# Designing a minibinder against a cupin domain-containing protein

The target is a cupin domain-containing protein from Campylobacterales.

Target sequence: MKSFKGDSKIFSGEVKVTMLFGENENRNVGGGLVEFSPKARSAWHTHPNGQTLIVVEGEIYTGTEDGITQIAKKGDVIECPADVKHWHGAGERQKGAHIALTGSKDGKNVIWLEKLSDEEYKSAIKNAK

Starting binder sequence: MRIIRLPPESEVKVRDSGSAGRIVIKREDNVIKVSLYSVKPDGRLALELVIRLRDDGSSIEIR

All structures and outcomes here are predicted rather than measured, so real binding may differ.

## Trial 1: I4Y+V14N

Does I4Y+V14N improve on the starting binder, our first template?

Result: No, predicted binding takes a large step backward. In the binder's first strand, Y4 keeps the backbone pairing with target V77 and hydrogen-bonds to target E79. However, polar N14 only grazes target E79, and binder R2 loses its salt bridge there. These losses may outweigh the new bond.

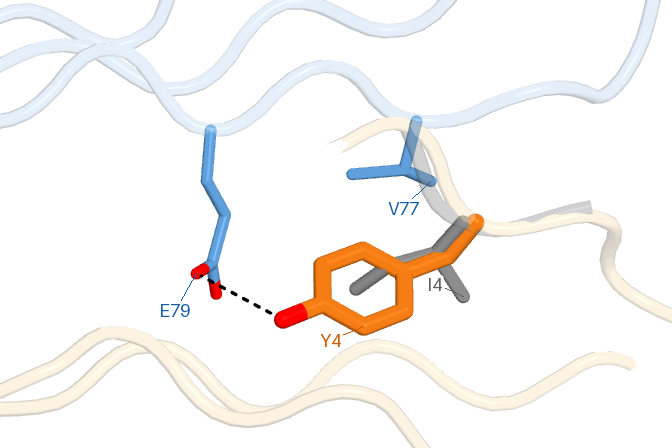
I4Y beside target V77 and E79, with the old side chain gray, the new one orange and target residues blue. The close-ups each come from a single predicted structure, whose polar contacts are dashed; the discussion ignores those that don't recur across predictions.

## Trial 2: R2Y+D16K

Is R2Y+D16K a gain or a loss for binding?

Result: A predicted loss. Binder Y2 keeps its backbone pairing and reaches target P81, but an uncharged ring cannot form arginine's salt bridge with target E79. Binder K16 supplies its own bridge to that glutamate, apparently without making up the difference.

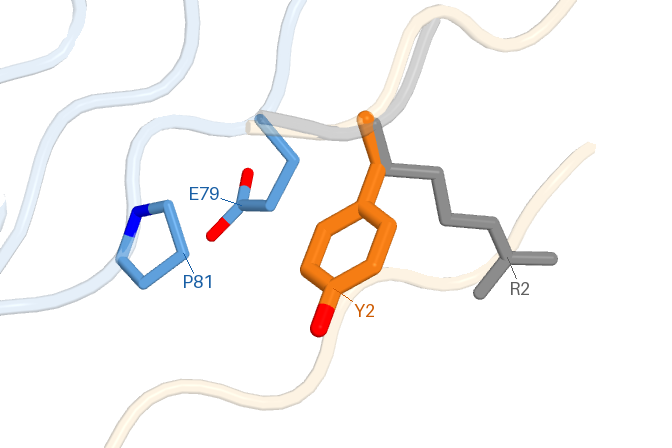
R2Y beside target E79 and P81.

## Trial 3: S17P+I23V+I62V

Does S17P+I23V+I62V outperform the template?

Result: Yes, it is predicted to bind better and becomes the template. In a binder loop, S17 hydrogen-bonds to the backbone of target N49, whereas P17 nestles against target V29, G50, Q51, L101, T102 and G103. The smaller valines preserve contacts with target L101 and L20. Proline's broad fit and rigidity plausibly help, though it is not tested alone.

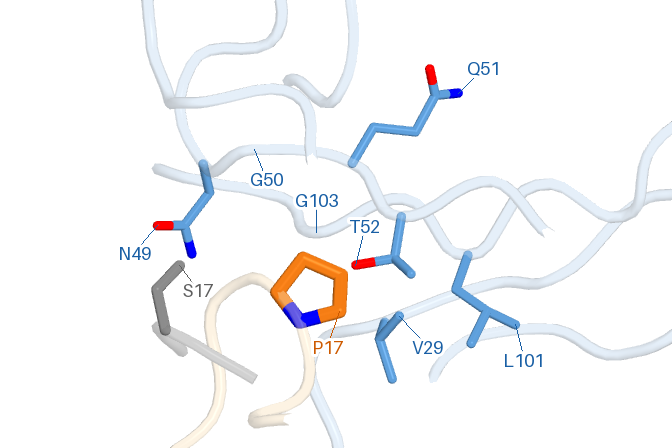
S17P among target V29, N49, G50, Q51, L101 and G103, with the old binder overlaid on the new pose.

## Trial 4: G18L+R27Q+L49I

If the template acquires G18L+R27Q+L49I, which way does binding move?

Result: Sharply downward, in the prediction. Binder L18 trades glycine's backbone hydrogen bonds to target N28 and N49 for side-chain contact, while neighbouring P17 loses target V29 and L101. Binder Q27 also gives up a hydrogen bond to target K74. Extra bulk may unseat the loop.

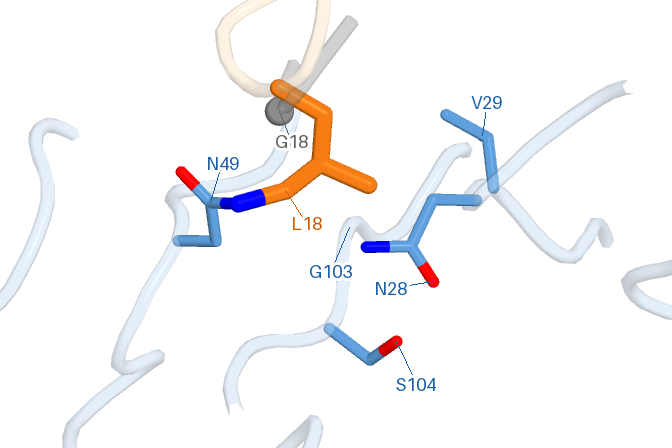
G18L beside target N28, V29, N49 and G103.

## Trial 5: I4K+R5K+G18H

I4K+R5K+G18H: keep or toss?

Result: Toss; modelled binding worsens greatly. The lysines look well matched, with binder K4 adding a salt bridge to target E79 and K5 retaining one to target D76. Binder H18 keeps its backbone bond to target N49 but not N28, and binder P17 loses target V29 and Q51. Again, the loop is a suspect.

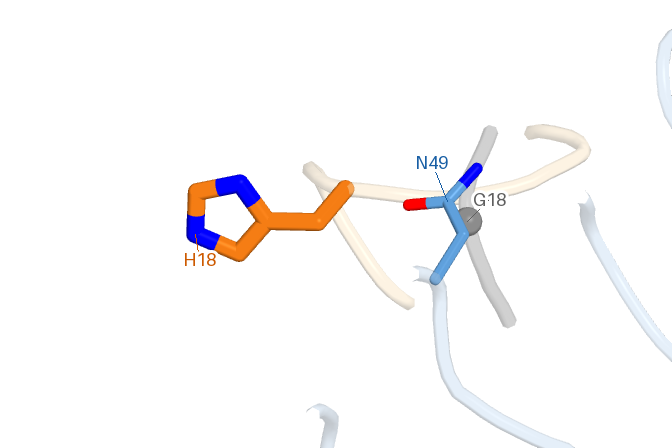
G18H beside target N49, with the old binder overlaid on the new pose.

## Trial 6: M1H+I60E

Is M1H+I60E an improvement over the template?

Result: No, it is expected to bind far less well. Binder H1 retains methionine's neighbours, exchanging a hydrogen bond to target Q70 for one to target T62. In the binder's last strand, I60 rests against target M1, L20 and L33, while E60 finds no lasting partner. A charge probably suits this greasy patch poorly.

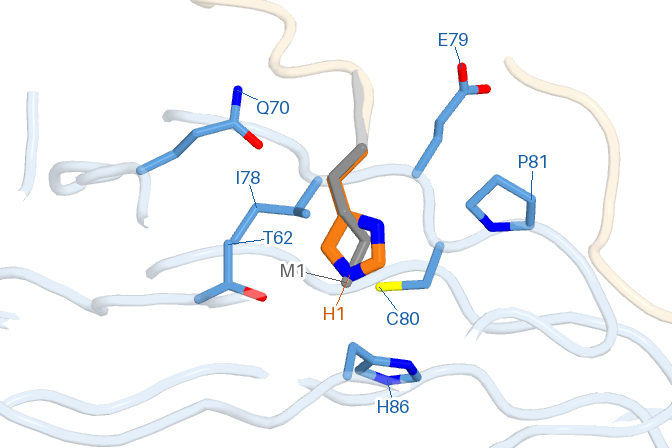
M1H among target T62, Q70, I78, C80 and H86.

## Trial 7: M1H+I3N+I51F

Would you call M1H+I3N+I51F a gain or a loss?

Result: A large predicted loss. In the template, M1 sits by target C80 and H86, I3 by target Q70, A72 and D76, and I51 by target L20, F21 and I99. The variant cannot be placed reliably on the target, so its contacts offer no explanation.

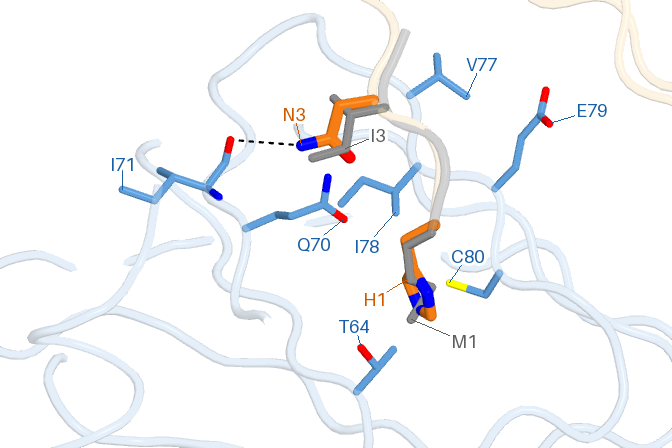
M1H+I3N with target T64, Q70, I71, V77, I78 and C80.

## Trial 8: V12L+P17S+G18Q

Is it fair to say V12L+P17S+G18Q outperforms the template?

Result: No, it is predicted to underperform badly. Binder L12 reaches target V77 more fully, but S17 holds none of proline's contacts, and Q18 loses glycine's backbone hydrogen bonds. This supports the idea that the binder's proline and glycine together seat the loop.

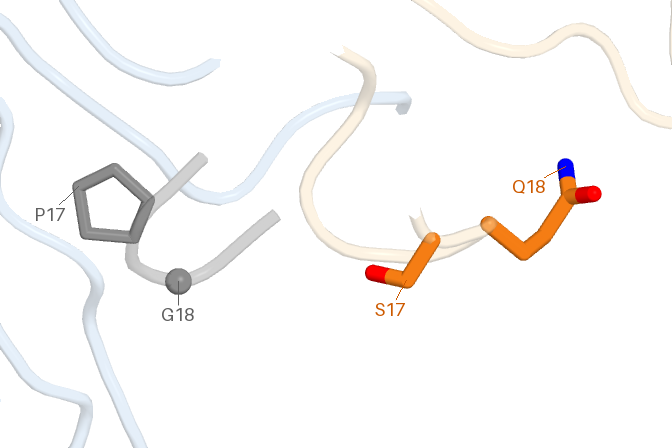
P17S+G18Q, with the old binder overlaid on the new pose and no target residue near enough to draw.

## Trial 9: R15P+G57M

Where does binding go if the template takes on R15P+G57M?

Result: Upward, by prediction, and this becomes the template. The binder's loop residue G57 has no stable contact, whereas M57 lies against target L33, E35, V56 and E57. Binder position 15 stays marginal to the interface. Methionine's flexible, nonpolar reach is the likelier cause, although proline could contribute by stiffening the binder.

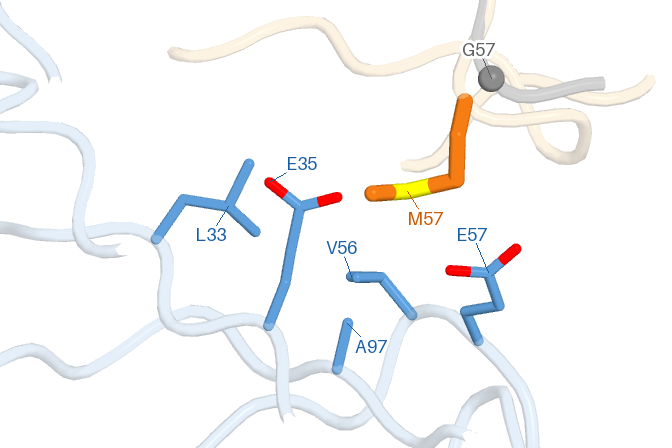
G57M among target L33, E35, V56 and E57.

## Trial 10: V14A+V34L+L36F

Should V14A+V34L+L36F be kept or tossed?

Result: Tossed; computed binding is much worse. On the binder's fourth strand, L34 adds target I99 and F36 adds target L101. Meanwhile, binder A14 loses a faint contact with target E79, binder I51 loses target I99, and binder P17 loses target G50. The larger side chains may displace existing contacts.

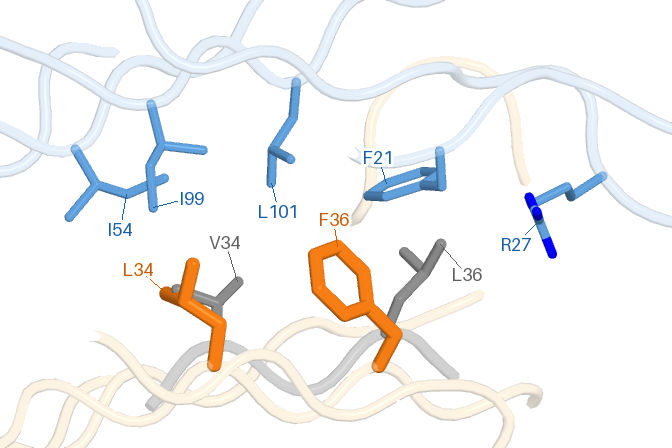
V34L+L36F beside target F21, I54, I99 and L101.

## Trial 11: V14R+L49F+V62Y

Does V14R+L49F+V62Y improve on the template?

Result: No, it is a major predicted setback. These replacements enlarge binder strand residues facing target E79, F21 and L20, respectively. Crowding is conceivable, but the modelled arrangement is too uncertain to show a cause.

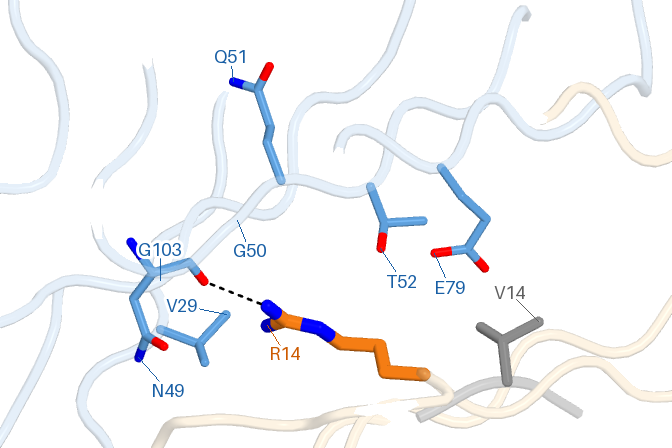
V14R with target V29, N49, Q51, T52 and E79.

## Trial 12: V34I+L53I

Does V34I+L53I bring a gain or a loss?

Result: Neither; predicted binding is about level, and the template stays. Binder I34 and I53 keep their respective contacts with target I54 and V56, and both reach target I99, which binder I51 relinquishes. These mild nonpolar replacements seem merely to redistribute contact across the sheet.

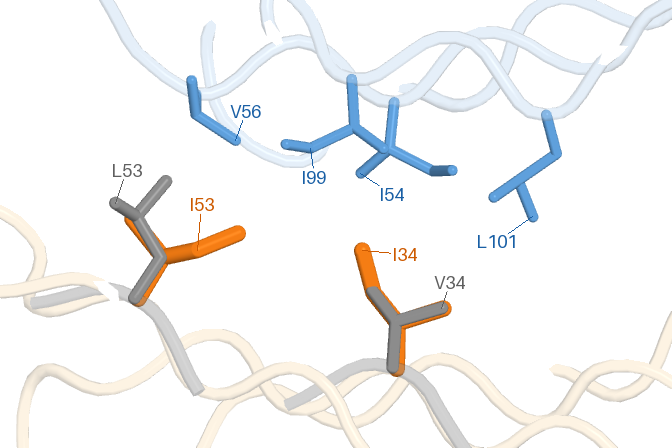
V34I+L53I beside target I54, V56, I99 and L101.

## Trial 13: R2Y+G18Q+L36Y

Can R2Y+G18Q+L36Y be said to outperform the template?

Result: No, it is expected to underperform. Binder Y2 again forfeits the salt bridge to target E79, and binder Q18 loses the backbone bonding to target N49. Binder Y36 leaves target F21 for target R27 and V29. Any of these could contribute.

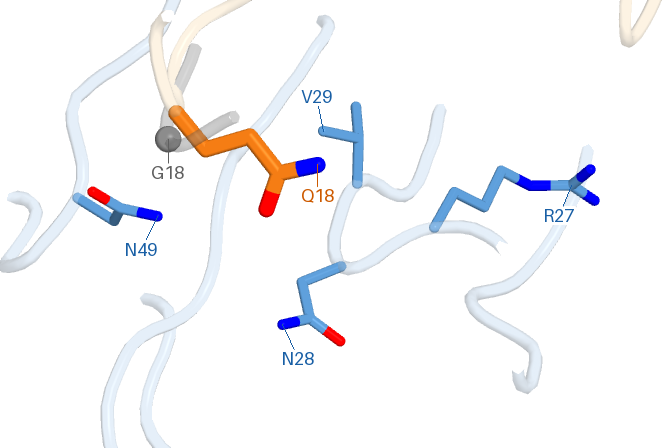
G18Q beside target R27, N28, V29 and N49.

## Trial 14: R5E+P15L+I32V

Suppose the template acquires R5E+P15L+I32V: how does binding respond?

Result: It is predicted to fall steeply. Binder E5 puts a negative charge where arginine forms a salt bridge with target D76, probably turning attraction into repulsion. The shorter binder V32 also loses target V56, and binder P17, near the new L15, loses target V29 and L101, so charge may not act alone.

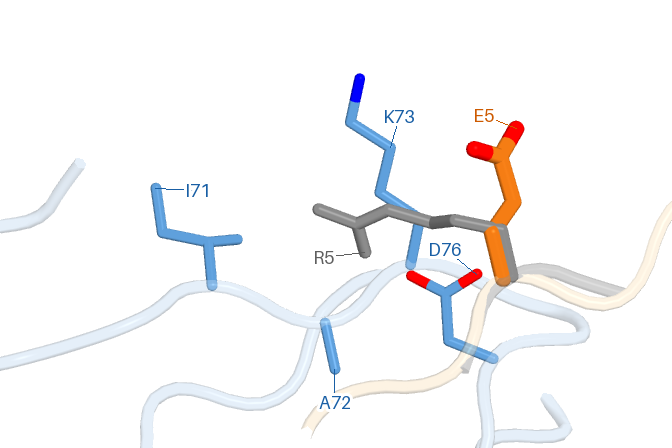
R5E beside target I71, A72, K73 and D76.

## Trial 15: L6H+I25E+I60Y

L6H+I25E+I60Y: keep or toss?

Result: Toss; expected binding drops heavily. Binder H6 gains a backbone hydrogen bond to target D76, and binder Y60 retains target M1 and L20. In the binder's third strand, however, E25 abandons isoleucine's contacts with target I54 and V77. A charge facing this nonpolar surface is the likeliest problem, though binder P17 also loses contacts.

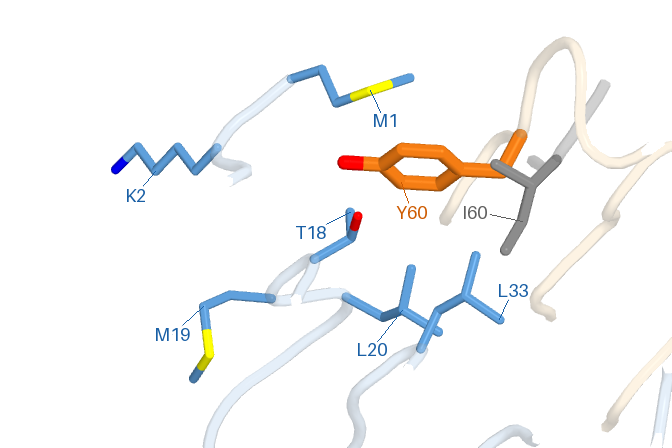
I60Y beside target M1, T18, L20 and L33.

## Trial 16: L6N+D16A+I25V

Is L6N+D16A+I25V an improvement over the template?

Result: Yes, predicted binding improves, and these replacements carry forward. Where binder L6 only brushes the target, N6 hydrogen-bonds to the backbone of target G75 and, through its own backbone, to target D76. Binder V25 preserves the contacts with target I54 and V77 that glutamate loses, while binder A16 makes no lasting contact. The new bonds plausibly help, but no replacement is isolated.

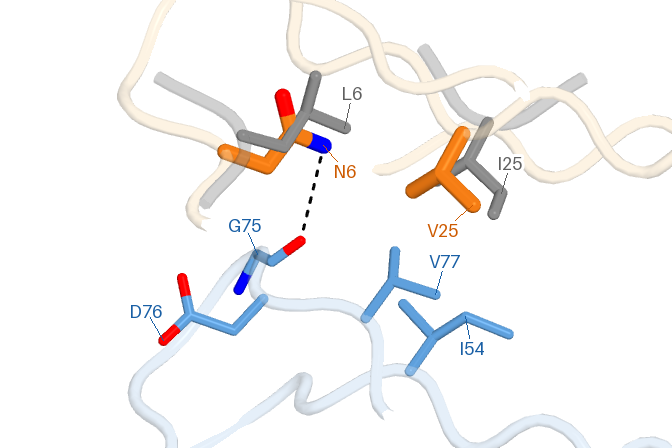
L6N+I25V beside target I54, G75, D76 and V77.

## The final design

The best design carries L6N+R15P+D16A+S17P+I23V+I25V+G57M+I62V and is predicted to bind far better than the start, with a confidently modelled interface.

Final binder sequence: MRIIRNPPESEVKVPAPGSAGRVVVKREDNVIKVSLYSVKPDGRLALELVIRLRDDMSSIEVR

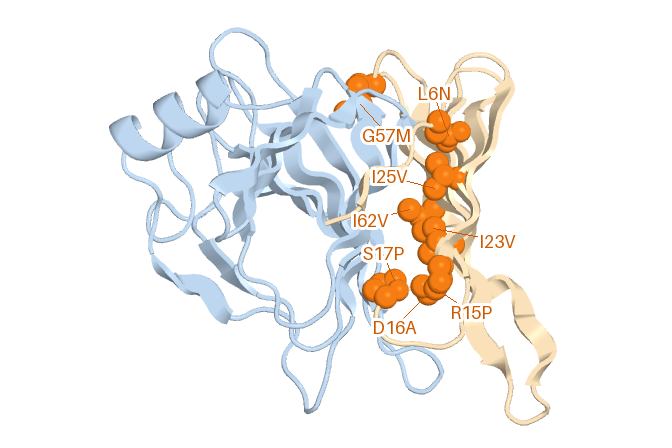
The final complex, with the target pale blue, the binder pale orange and side chains that differ from the start as orange spheres.

## What this target wants from a binder

Because replacements come in groups, preferences at single positions remain inferences. The predictions favor a first binder strand paired through its backbone with target V77 and E79, with nonpolar M1 and I3 tucked alongside. They favor positive side chains at binder positions 2 and 5, facing target E79 and D76, and a hydrogen-bonding asparagine at 6.

In the binder's loops, they favor proline at 17 against target V29 and L101, glycine at 18 bonded to target N49, and methionine at 57 reaching target L33 and V56. Across the binder's sheet, valine, leucine or isoleucine at 23, 25, 32, 34, 36, 49, 51, 53, 60 and 62 covers the nonpolar surface around target L20, F21, I54, V56, V77, I99 and L101.

The predictions disfavor designs that replace binder G18, remove the charge at 2, put glutamate at 5, 25 or 60, or add aromatic bulk to the contacting sheet. They tend to reward new contacts only when the established ones largely survive.